# A nanobody against a cupin domain-containing protein

The target is a cupin domain-containing protein from Pseudomonadota.

Target sequence: MIAPIPFDGPLPAPVEFRPPAERILGGDPVQRAWNLHASADGRFNSGIWEGAVGRWRVIFTESEFCHVLSGVIAVTGDDGSEHVFRAGDAFVSPAGFTGIWDVREPARKYYAVYE

Starting nanobody, numbered sequentially rather than by an antibody scheme: QVQLQESGGGLVQAGGSLRLSCAASGGTISTLNMAWFRQAPGKAREFAAGIDRNGGSTDYEDSVKGRFTISRDNAKNTMYLQMNSLKPEDTAVYYCAASRSKKPISKGNVILYLYWGKGTQVTVSS

In silico complex, binder last:
Amino acid sequence: MIAPIPFDGPLPAPVEFRPPAERILGGDPVQRAWNLHASADGRFNSGIWEGAVGRWRVIFTESEFCHVLSGVIAVTGDDGSEHVFRAGDAFVSPAGFTGIWDVREPARKYYAVYE
Amino acid sequence: QVQLQESGGGLVQAGGSLRLSCAASGGTISTLNMAWFRQAPGKAREFAAGIDRNGGSTDYEDSVKGRFTISRDNAKNTMYLQMNSLKPEDTAVYYCAASRSKKPISKGNVILYLYWGKGTQVTVSS
């Protein structure tokens, strides 16, 4: 049955994940993800992400829409520019982005990824 | 939906070898990037090895390079991890995972992996 998928209902077990050790710059940035929807061709994925305090290097291969629900995420590009995102903020990390994510307060976001 | 099942784990002495298998059912792996993640006791899962959908590109965590070899056999709908020169720090539950992304293997973005097995224990004694 095809129907809307609310994100505020019961969640399945998350995947708990840590970035590769060589990318970790500080803290213990453990993450949890609930992939709640994937299109049949796999080009569109959406769900919930949570991140513990920590700082790590990111390499984004797909564009990712982020809507921050709580916490503080600072994102620094390789050009040195810094953007700080808090509850209610939304941003896109475009495909090809490289830089640093610095979760300064435990954070939660909705995400959507398009290939 | 694709379901993944790992096998081949067990107890092995340091310096030994194991071969893990990840068999898929409910769908084909031929359109999926595949990876092995591992989770040591008390820790979160970490990327170990990945292989793209056509088998042409692989990636490895630095600590396993040269010792682990990932491969796939799309005709058998199975992915493999050959683990040689095993060390006690390789002790972990090993999970196979799959992504529909057409991009290179991601080792840092967990949300791209949509399908996960239940894991197989590998224990390396000294």
């Amino acid at each position: 049955m095809i129907a809307p998928i609310p994100f505020d209902g019961p969640l399945p077990a998350p995947v708990e994940f840590r970035p590769p050790a060589e990318r970790i710059l500080g803290g213990d940035p453990v993450q949890r993800a609930w992939n709640l929807h994937a299109s049949a061709d796999g080009r569109f994925n959406s769900g919930i992400w949570e991140g513990a305090v920590g700082r790590w290097r990111v390499i984004f291969t797909e564009s990712e829409f982020c809507h921050v629900l709580s916490g503080v995420i600072a994102v620094t590009g390789d050009d040195g520019s810094e953007h700080v995102f808090r509850a209610g903020d939304a941003f896109v990390s475009p495909a090809g982005f490289t830089g640093i994510w610095d979760v300064r307060e435990p954070a939660r976001k909705y995400y959507a990824v398009y290939e | 939906q694709v379901q993944l099942q790992e096998s081949g784990g067990g107890l092995v002495q340091a310096g030994g070898s194991l071969r893990l298998s990840c068999a898929a059912s409910g769908g084909t792996i031929s359109t999926l990037n595949m990876a092995w993640f591992r989770q040591a006791p008390g820790k979160a899962r970490e990327f170990a090895a990945g292989i793209d959908r056509n088998g042409g590109s692989t990636d490895y965590e630095d600590s396993v390079k040269g010792r682990f070899t990932i491969s796939r056999d799309n005709a058998k709908n199975t992915m493999y991890l050959q683990m040689n020169s095993l060390k006690p720090e390789d002790t972990a539950v090993y999970y196979c995972a799959a992504s529909r992304s057409k991009k290179p293997i991601s080792k840092g973005n967990v949300i791209l992996y949509l399908y996960w097995g239940k894991g197989t224990q590998v224990t390396v004694s000294s």

Every structure described here, and every gain, loss or lack of change, is a computed estimate rather than a measurement.

## 1. Candidate I111Y

The CDR3 mutation I111Y is predicted to be damaging. In the starting nanobody, I111 rests against target Y111 and V113, and its backbone hydrogen-bonds to target N35. With tyrosine, no reliable binding geometry emerges, perhaps because the ring is too bulky here. The starting sequence remains the working design.

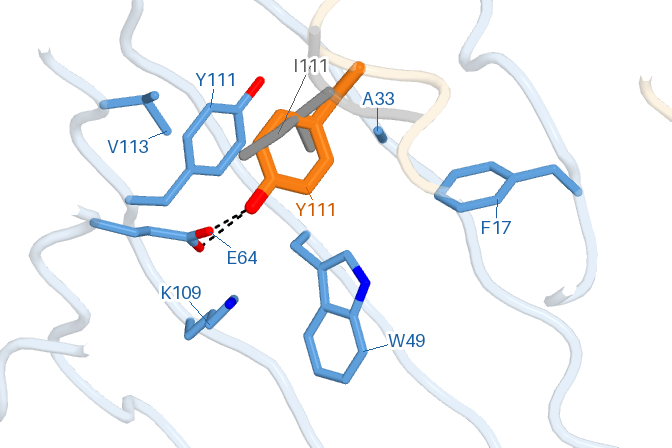
Binder I111Y near target F17, Y111 and V113, with the old side chain gray, the new one orange and target residues blue. These views use one predicted model apiece and draw its polar contacts as dashes; the text counts only contacts that most of the models share.

## 2. Candidate N54S, N109Q, I111R

Together, N54S in CDR2 and N109Q and I111R in CDR3 are expected to reduce affinity. Binder N54 has no stable target contact, N109 only grazes target F17 and E64, and I111 supplies a hydrophobic contact. The candidate cannot be placed with confidence, and the cause cannot be assigned to one mutation. None is kept.

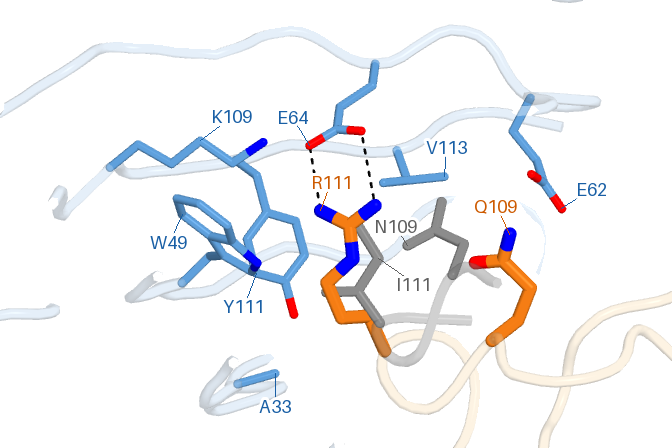
Binder I111R and N109Q near target E62, E64, Y111 and V113.

## 3. Candidate K102R

K102R, in CDR3, is predicted to be advantageous. Lysine and arginine both lie against target E115, hydrogen-bond to it through their backbone, and sit near the like charge of target R43. These unchanged contacts do not explain the gain. The candidate becomes the working design.

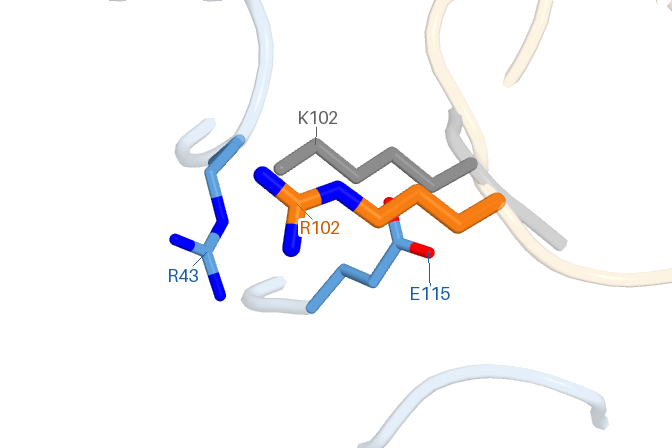
Binder K102R beside target R43 and E115.

## 4. Candidate S106D, N109R, I111E

The CDR3 combination S106D, N109R and I111E is expected to enhance affinity. Where N109 made only glancing contact, R109 lies against target F60 and forms salt bridges with target E62 and E64. Arginine suits such a patch, offering a flat group for the aromatic ring and a positive charge for the acids.

Binder E111 keeps the backbone bond to target N35 and the contact with target Y111, but leaves V113 and brings a like charge near E64. Binder D106 sits near another acid, target E62, where serine had no lasting contact. Elsewhere, binder R100 gains hydrogen bonds to the backbone of target A38 and S39. The new salt bridges plausibly outweigh the repulsions, although no mutation is tested alone. All three enter the working design.

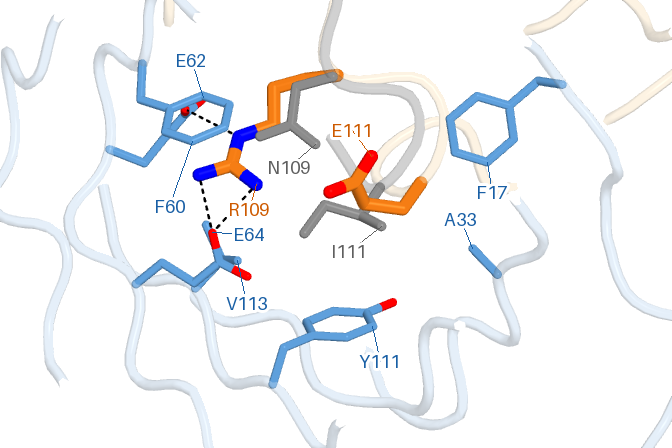
Binder I111E and N109R among target F60, E62, E64 and Y111.

## 5. Candidate R109G

A large drop in predicted affinity follows R109G. Glycine removes the side chain that reaches target F60, E62 and E64, and the complex no longer has a dependable arrangement. The working design appears to rely on this arginine, though added loop flexibility may also matter. R109 stays.

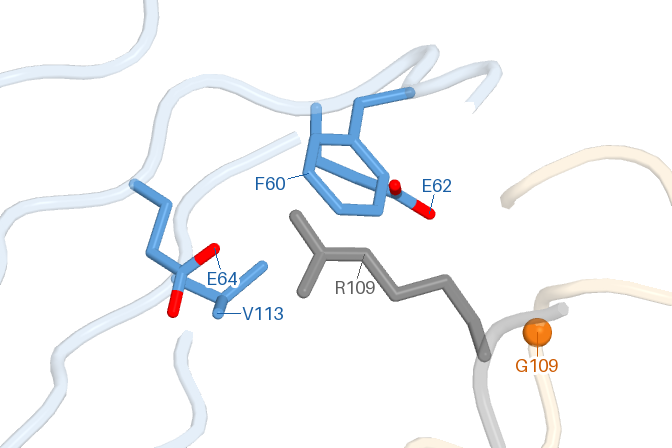
Binder R109G, laid onto the earlier design's pose, with target F60, E62 and E64.

## 6. Candidate D106G, V110I, L114F

Combining D106G, V110I and L114F in CDR3 is predicted to be severely damaging. The mutations remove an acid near target E62 and enlarge both V110, which touches target F17, and L114, which touches target N35 and A38. No convincing pose results. Crowding is a possible cause, but the effects cannot be separated, and the candidate is dropped.

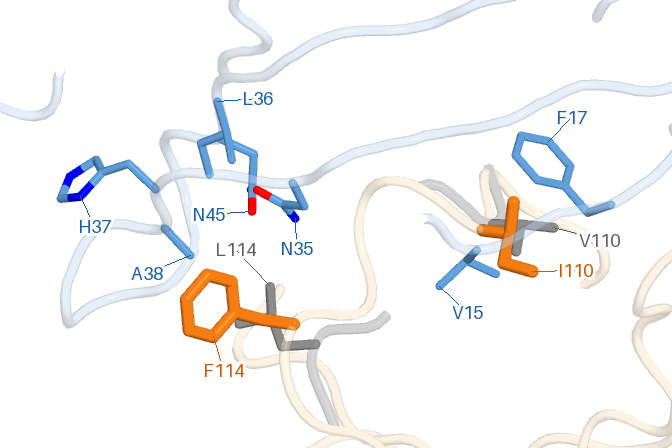
Binder L114F and V110I near target V15, F17, N35 and A38.

## 7. Candidate R102K, D106N

The pair R102K and D106N is expected to reduce affinity. Binder N106 replaces a repulsion with a hydrogen bond to target E62, which looks favorable in itself. However, K102 loses the hydrogen bond that R102 makes to the backbone of target D41 in the working design, while keeping its backbone bond to E115. Binder R100 also releases target A38 and S39. The result agrees with the earlier preference for arginine at 102 without isolating it, and neither mutation is kept.

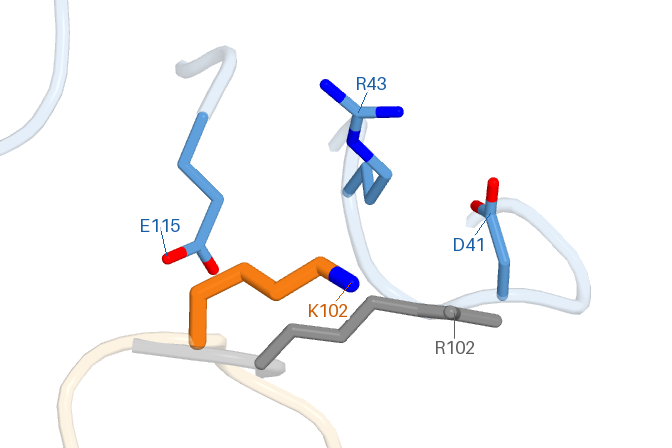
Binder R102K beside target D41, R43 and E115.

## 8. Candidate G108Y

G108Y, in CDR3, is predicted to be damaging. Glycine only skims target P20 and R23, whereas tyrosine lies against both, reaches target V58, I59 and F60, and hydrogen-bonds to R23. Yet binder R100 and K103 lose hydrogen bonds to the backbone of target A38 and T61, respectively. Fitting the ring may shift the rest of the loop, at a cost greater than the added contact is worth. G108 is retained.

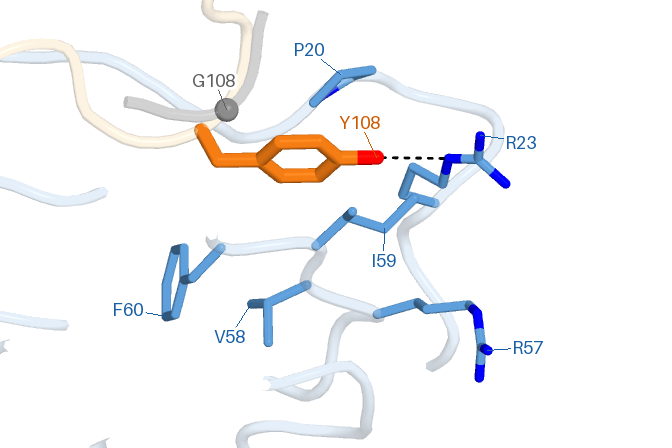
Binder G108Y among target P20, R23, V58, I59 and F60.

## 9. Candidate E111P, L112Q, L114I

Affinity is expected to fall sharply with E111P, L112Q and L114I, all in CDR3. Proline has no backbone NH and could disrupt the hydrogen bond from position 111 to target N35. Glutamine replaces a leucine resting on target N45 with a polar group, and isoleucine reshapes the contact with target N35 and A38. With the pose uncertain, any of these could be responsible. The working design is unchanged.

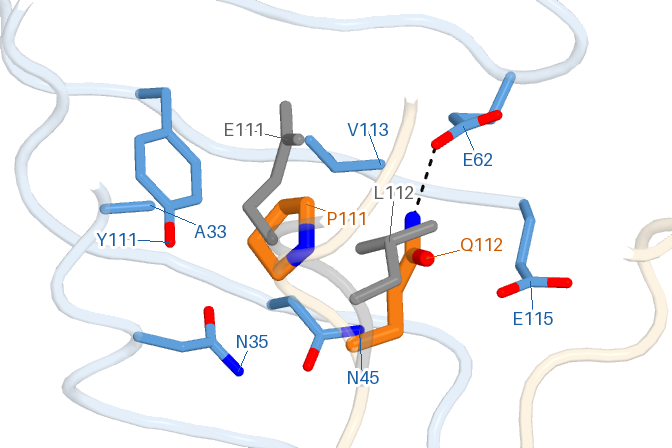
Binder E111P and L112Q near target N35, N45, Y111 and V113.

## 10. Candidate S101D, R109K

The CDR3 mutations S101D and R109K are together predicted to be highly damaging. Binder S101 hydrogen-bonds to target E115, which aspartate would tend to repel. Lysine preserves the charge at 109 but lacks the broad guanidinium group that can bridge target E62 and E64. Either could explain why no trustworthy complex is obtained, and both are discarded.

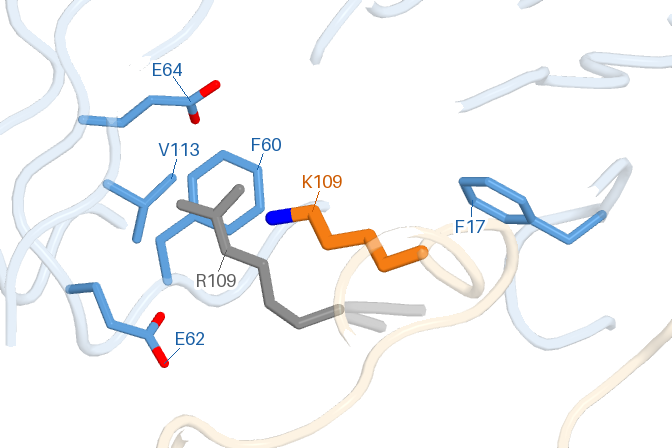
Binder R109K, laid onto the earlier design's pose, with target F60, E62 and E64.

## 11. Candidate V110M

On its own, V110M is expected to reduce affinity greatly. Valine sits against target F17, while the methionine candidate has no well-defined placement. Both residues are hydrophobic, so the site seems to select for shape, favoring a short, branched side chain over a long, flexible one. V110 stays.

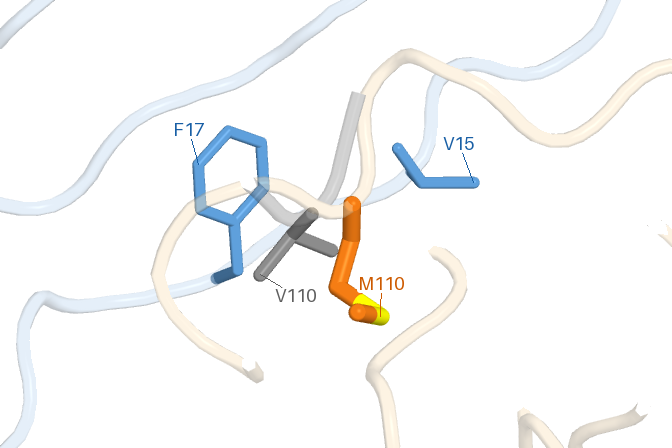
Binder V110M beside target V15 and F17.

## 12. Candidate E111R

The charge reversal E111R is predicted to be damaging. Arginine turns the repulsion with target E64 into a salt bridge and lies along target F17, A33 and Y111. It also approaches the positive target K109 and loses the backbone hydrogen bond to target N35, while binder R100 loses its bonds to target A38 and S39. As with tyrosine here, bulk may disturb the backbone fit, which would matter more than matching a neighboring charge. E111 is kept.

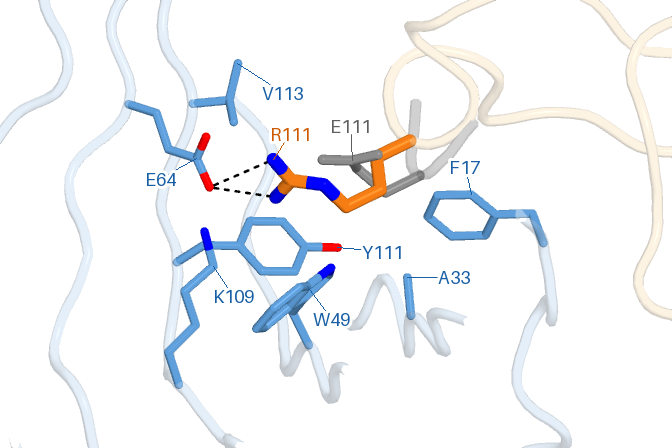
Binder E111R among target F17, A33, E64, K109 and Y111.

## 13. Candidate L114Y

L114Y is expected to reduce affinity substantially. Tyrosine preserves leucine's contacts with target N35 and A38 and adds H37. However, binder R100 again loses its hydrogen bonds to target A38 and S39, and binder L112 leaves target N45. The larger ring may displace its neighbors, though similar shifts accompany milder losses and do not fully explain this one. Leucine remains.

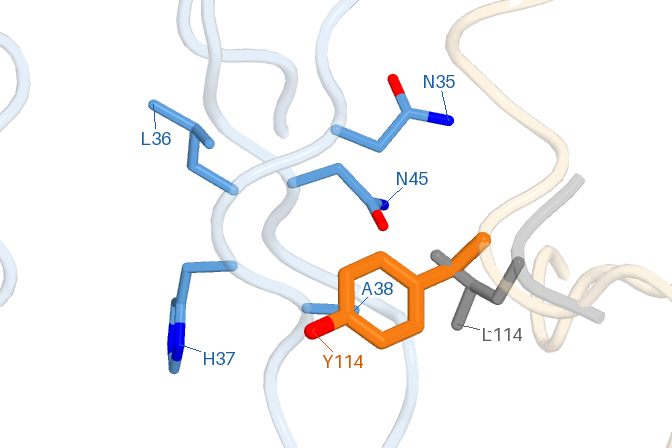
Binder L114Y beside target N35, H37, A38 and N45.

## 14. Candidate R102Y, V110R

The prediction for R102Y with V110R is a severely damaging effect. Tyrosine replaces the arginine that bonds to the backbone of target D41, and a long, charged residue replaces the compact valine against target F17. The binding geometry is left unresolved. The result fits the sensitivity of position 110 to methionine, but either mutation may contribute, and neither is adopted.

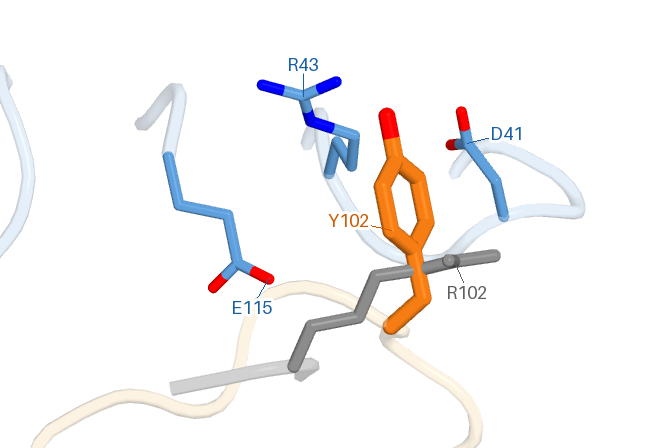
Binder R102Y, laid onto the earlier design's pose, with target D41, R43 and E115.

## 15. Candidate N33Y, D52S

N33Y in CDR1 and D52S in CDR2 are together expected to enhance affinity greatly. Neither position has a persistent target contact, before or after. Elsewhere, binder D106 trades its proximity to target E62 for a salt bridge with target R23, and binder L112 gains contact with target V113, while binder L114 leaves target N35. The mutations may act indirectly by supporting the CDR3 conformation, but the contacts establish neither a mechanism nor which one matters. Both join the working design.

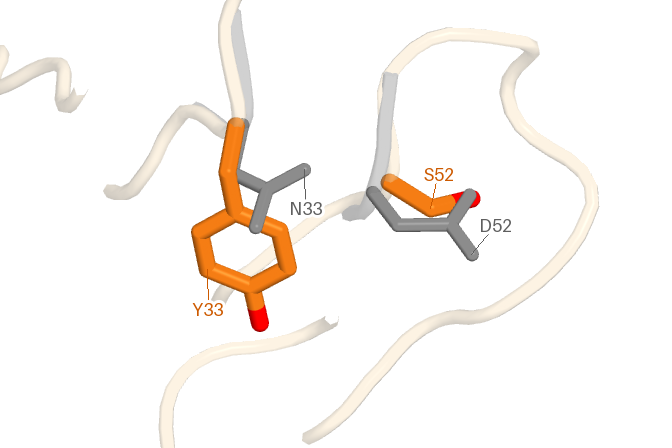
Binder N33Y and D52S, with no target residue close enough to be drawn.

## 16. Candidate R100S, E111R, L112I

The CDR3 set R100S, E111R and L112I is predicted to be strongly damaging. Serine is probably too short to replace R100, which bonds to the backbone of target A38 and S39 and lies against A40 and G42. Arginine at 111 was already unfavorable alone, and isoleucine reshapes the side chain touching target N45 and V113. No credible pose is found, and the individual costs are unknown. The candidate is set aside.

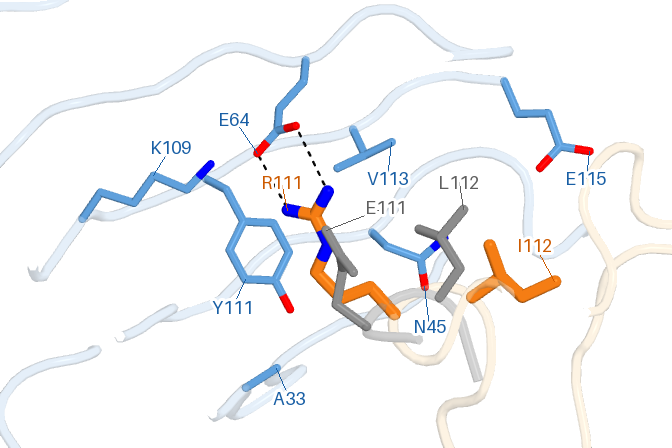
Binder E111R and L112I near target N45, E64, Y111 and V113.

## What the predictions favor

The best design is candidate 15, which carries N33Y, D52S, K102R, S106D, N109R and I111E. It has a confidently modelled interface and is predicted to be far better than the starting nanobody.

Final sequence: QVQLQESGGGLVQAGGSLRLSCAASGGTISTLYMAWFRQAPGKAREFAAGISRNGGSTDYEDSVKGRFTISRDNAKNTMYLQMNSLKPEDTAVYYCAASRSRKPIDKGRVELYLYWGKGTQVTVSS

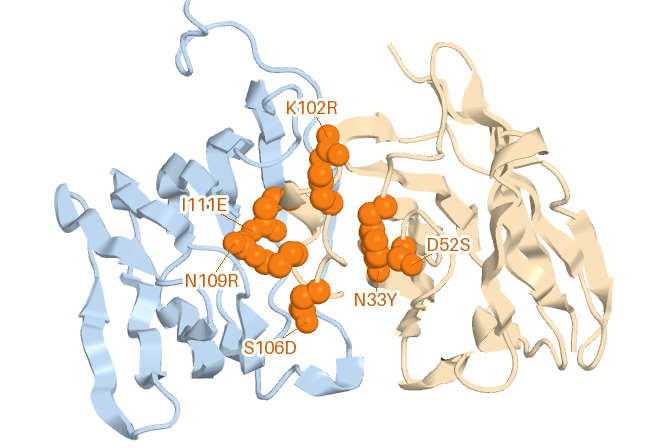
The whole final complex, with the target pale blue, the binder pale orange and side chains that differ from the start as orange spheres.

The modelled interface rests on CDR3 and a framework edge left unmutated throughout. There, binder R45 pairs its backbone with target E16 and R18, binder E46 forms a salt bridge with R18, and binder W116 touches target V15.

In CDR3, the predictions favor arginine at 109 for target F60, E62 and E64, and arginine over lysine at 102 beside target E115. The best design also uses R100 to reach the backbone of target A38 and S39, a small hydrogen-bonding S101 for E115, and D106 and K107 to complement target R23 and E22. Modest size is favored at other positions: glycine at 108, valine at 110 against target F17, and leucine at 114 against target A38. Binder 111 appears to need a medium-sized residue that preserves the backbone bond to target N35. Away from the interface, Y33 and S52 are favored as a pair.

The predictions argue against removing the R109 side chain, lengthening 110, or placing bulky residues at 108, 111 and 114, even when these add contacts or a salt bridge.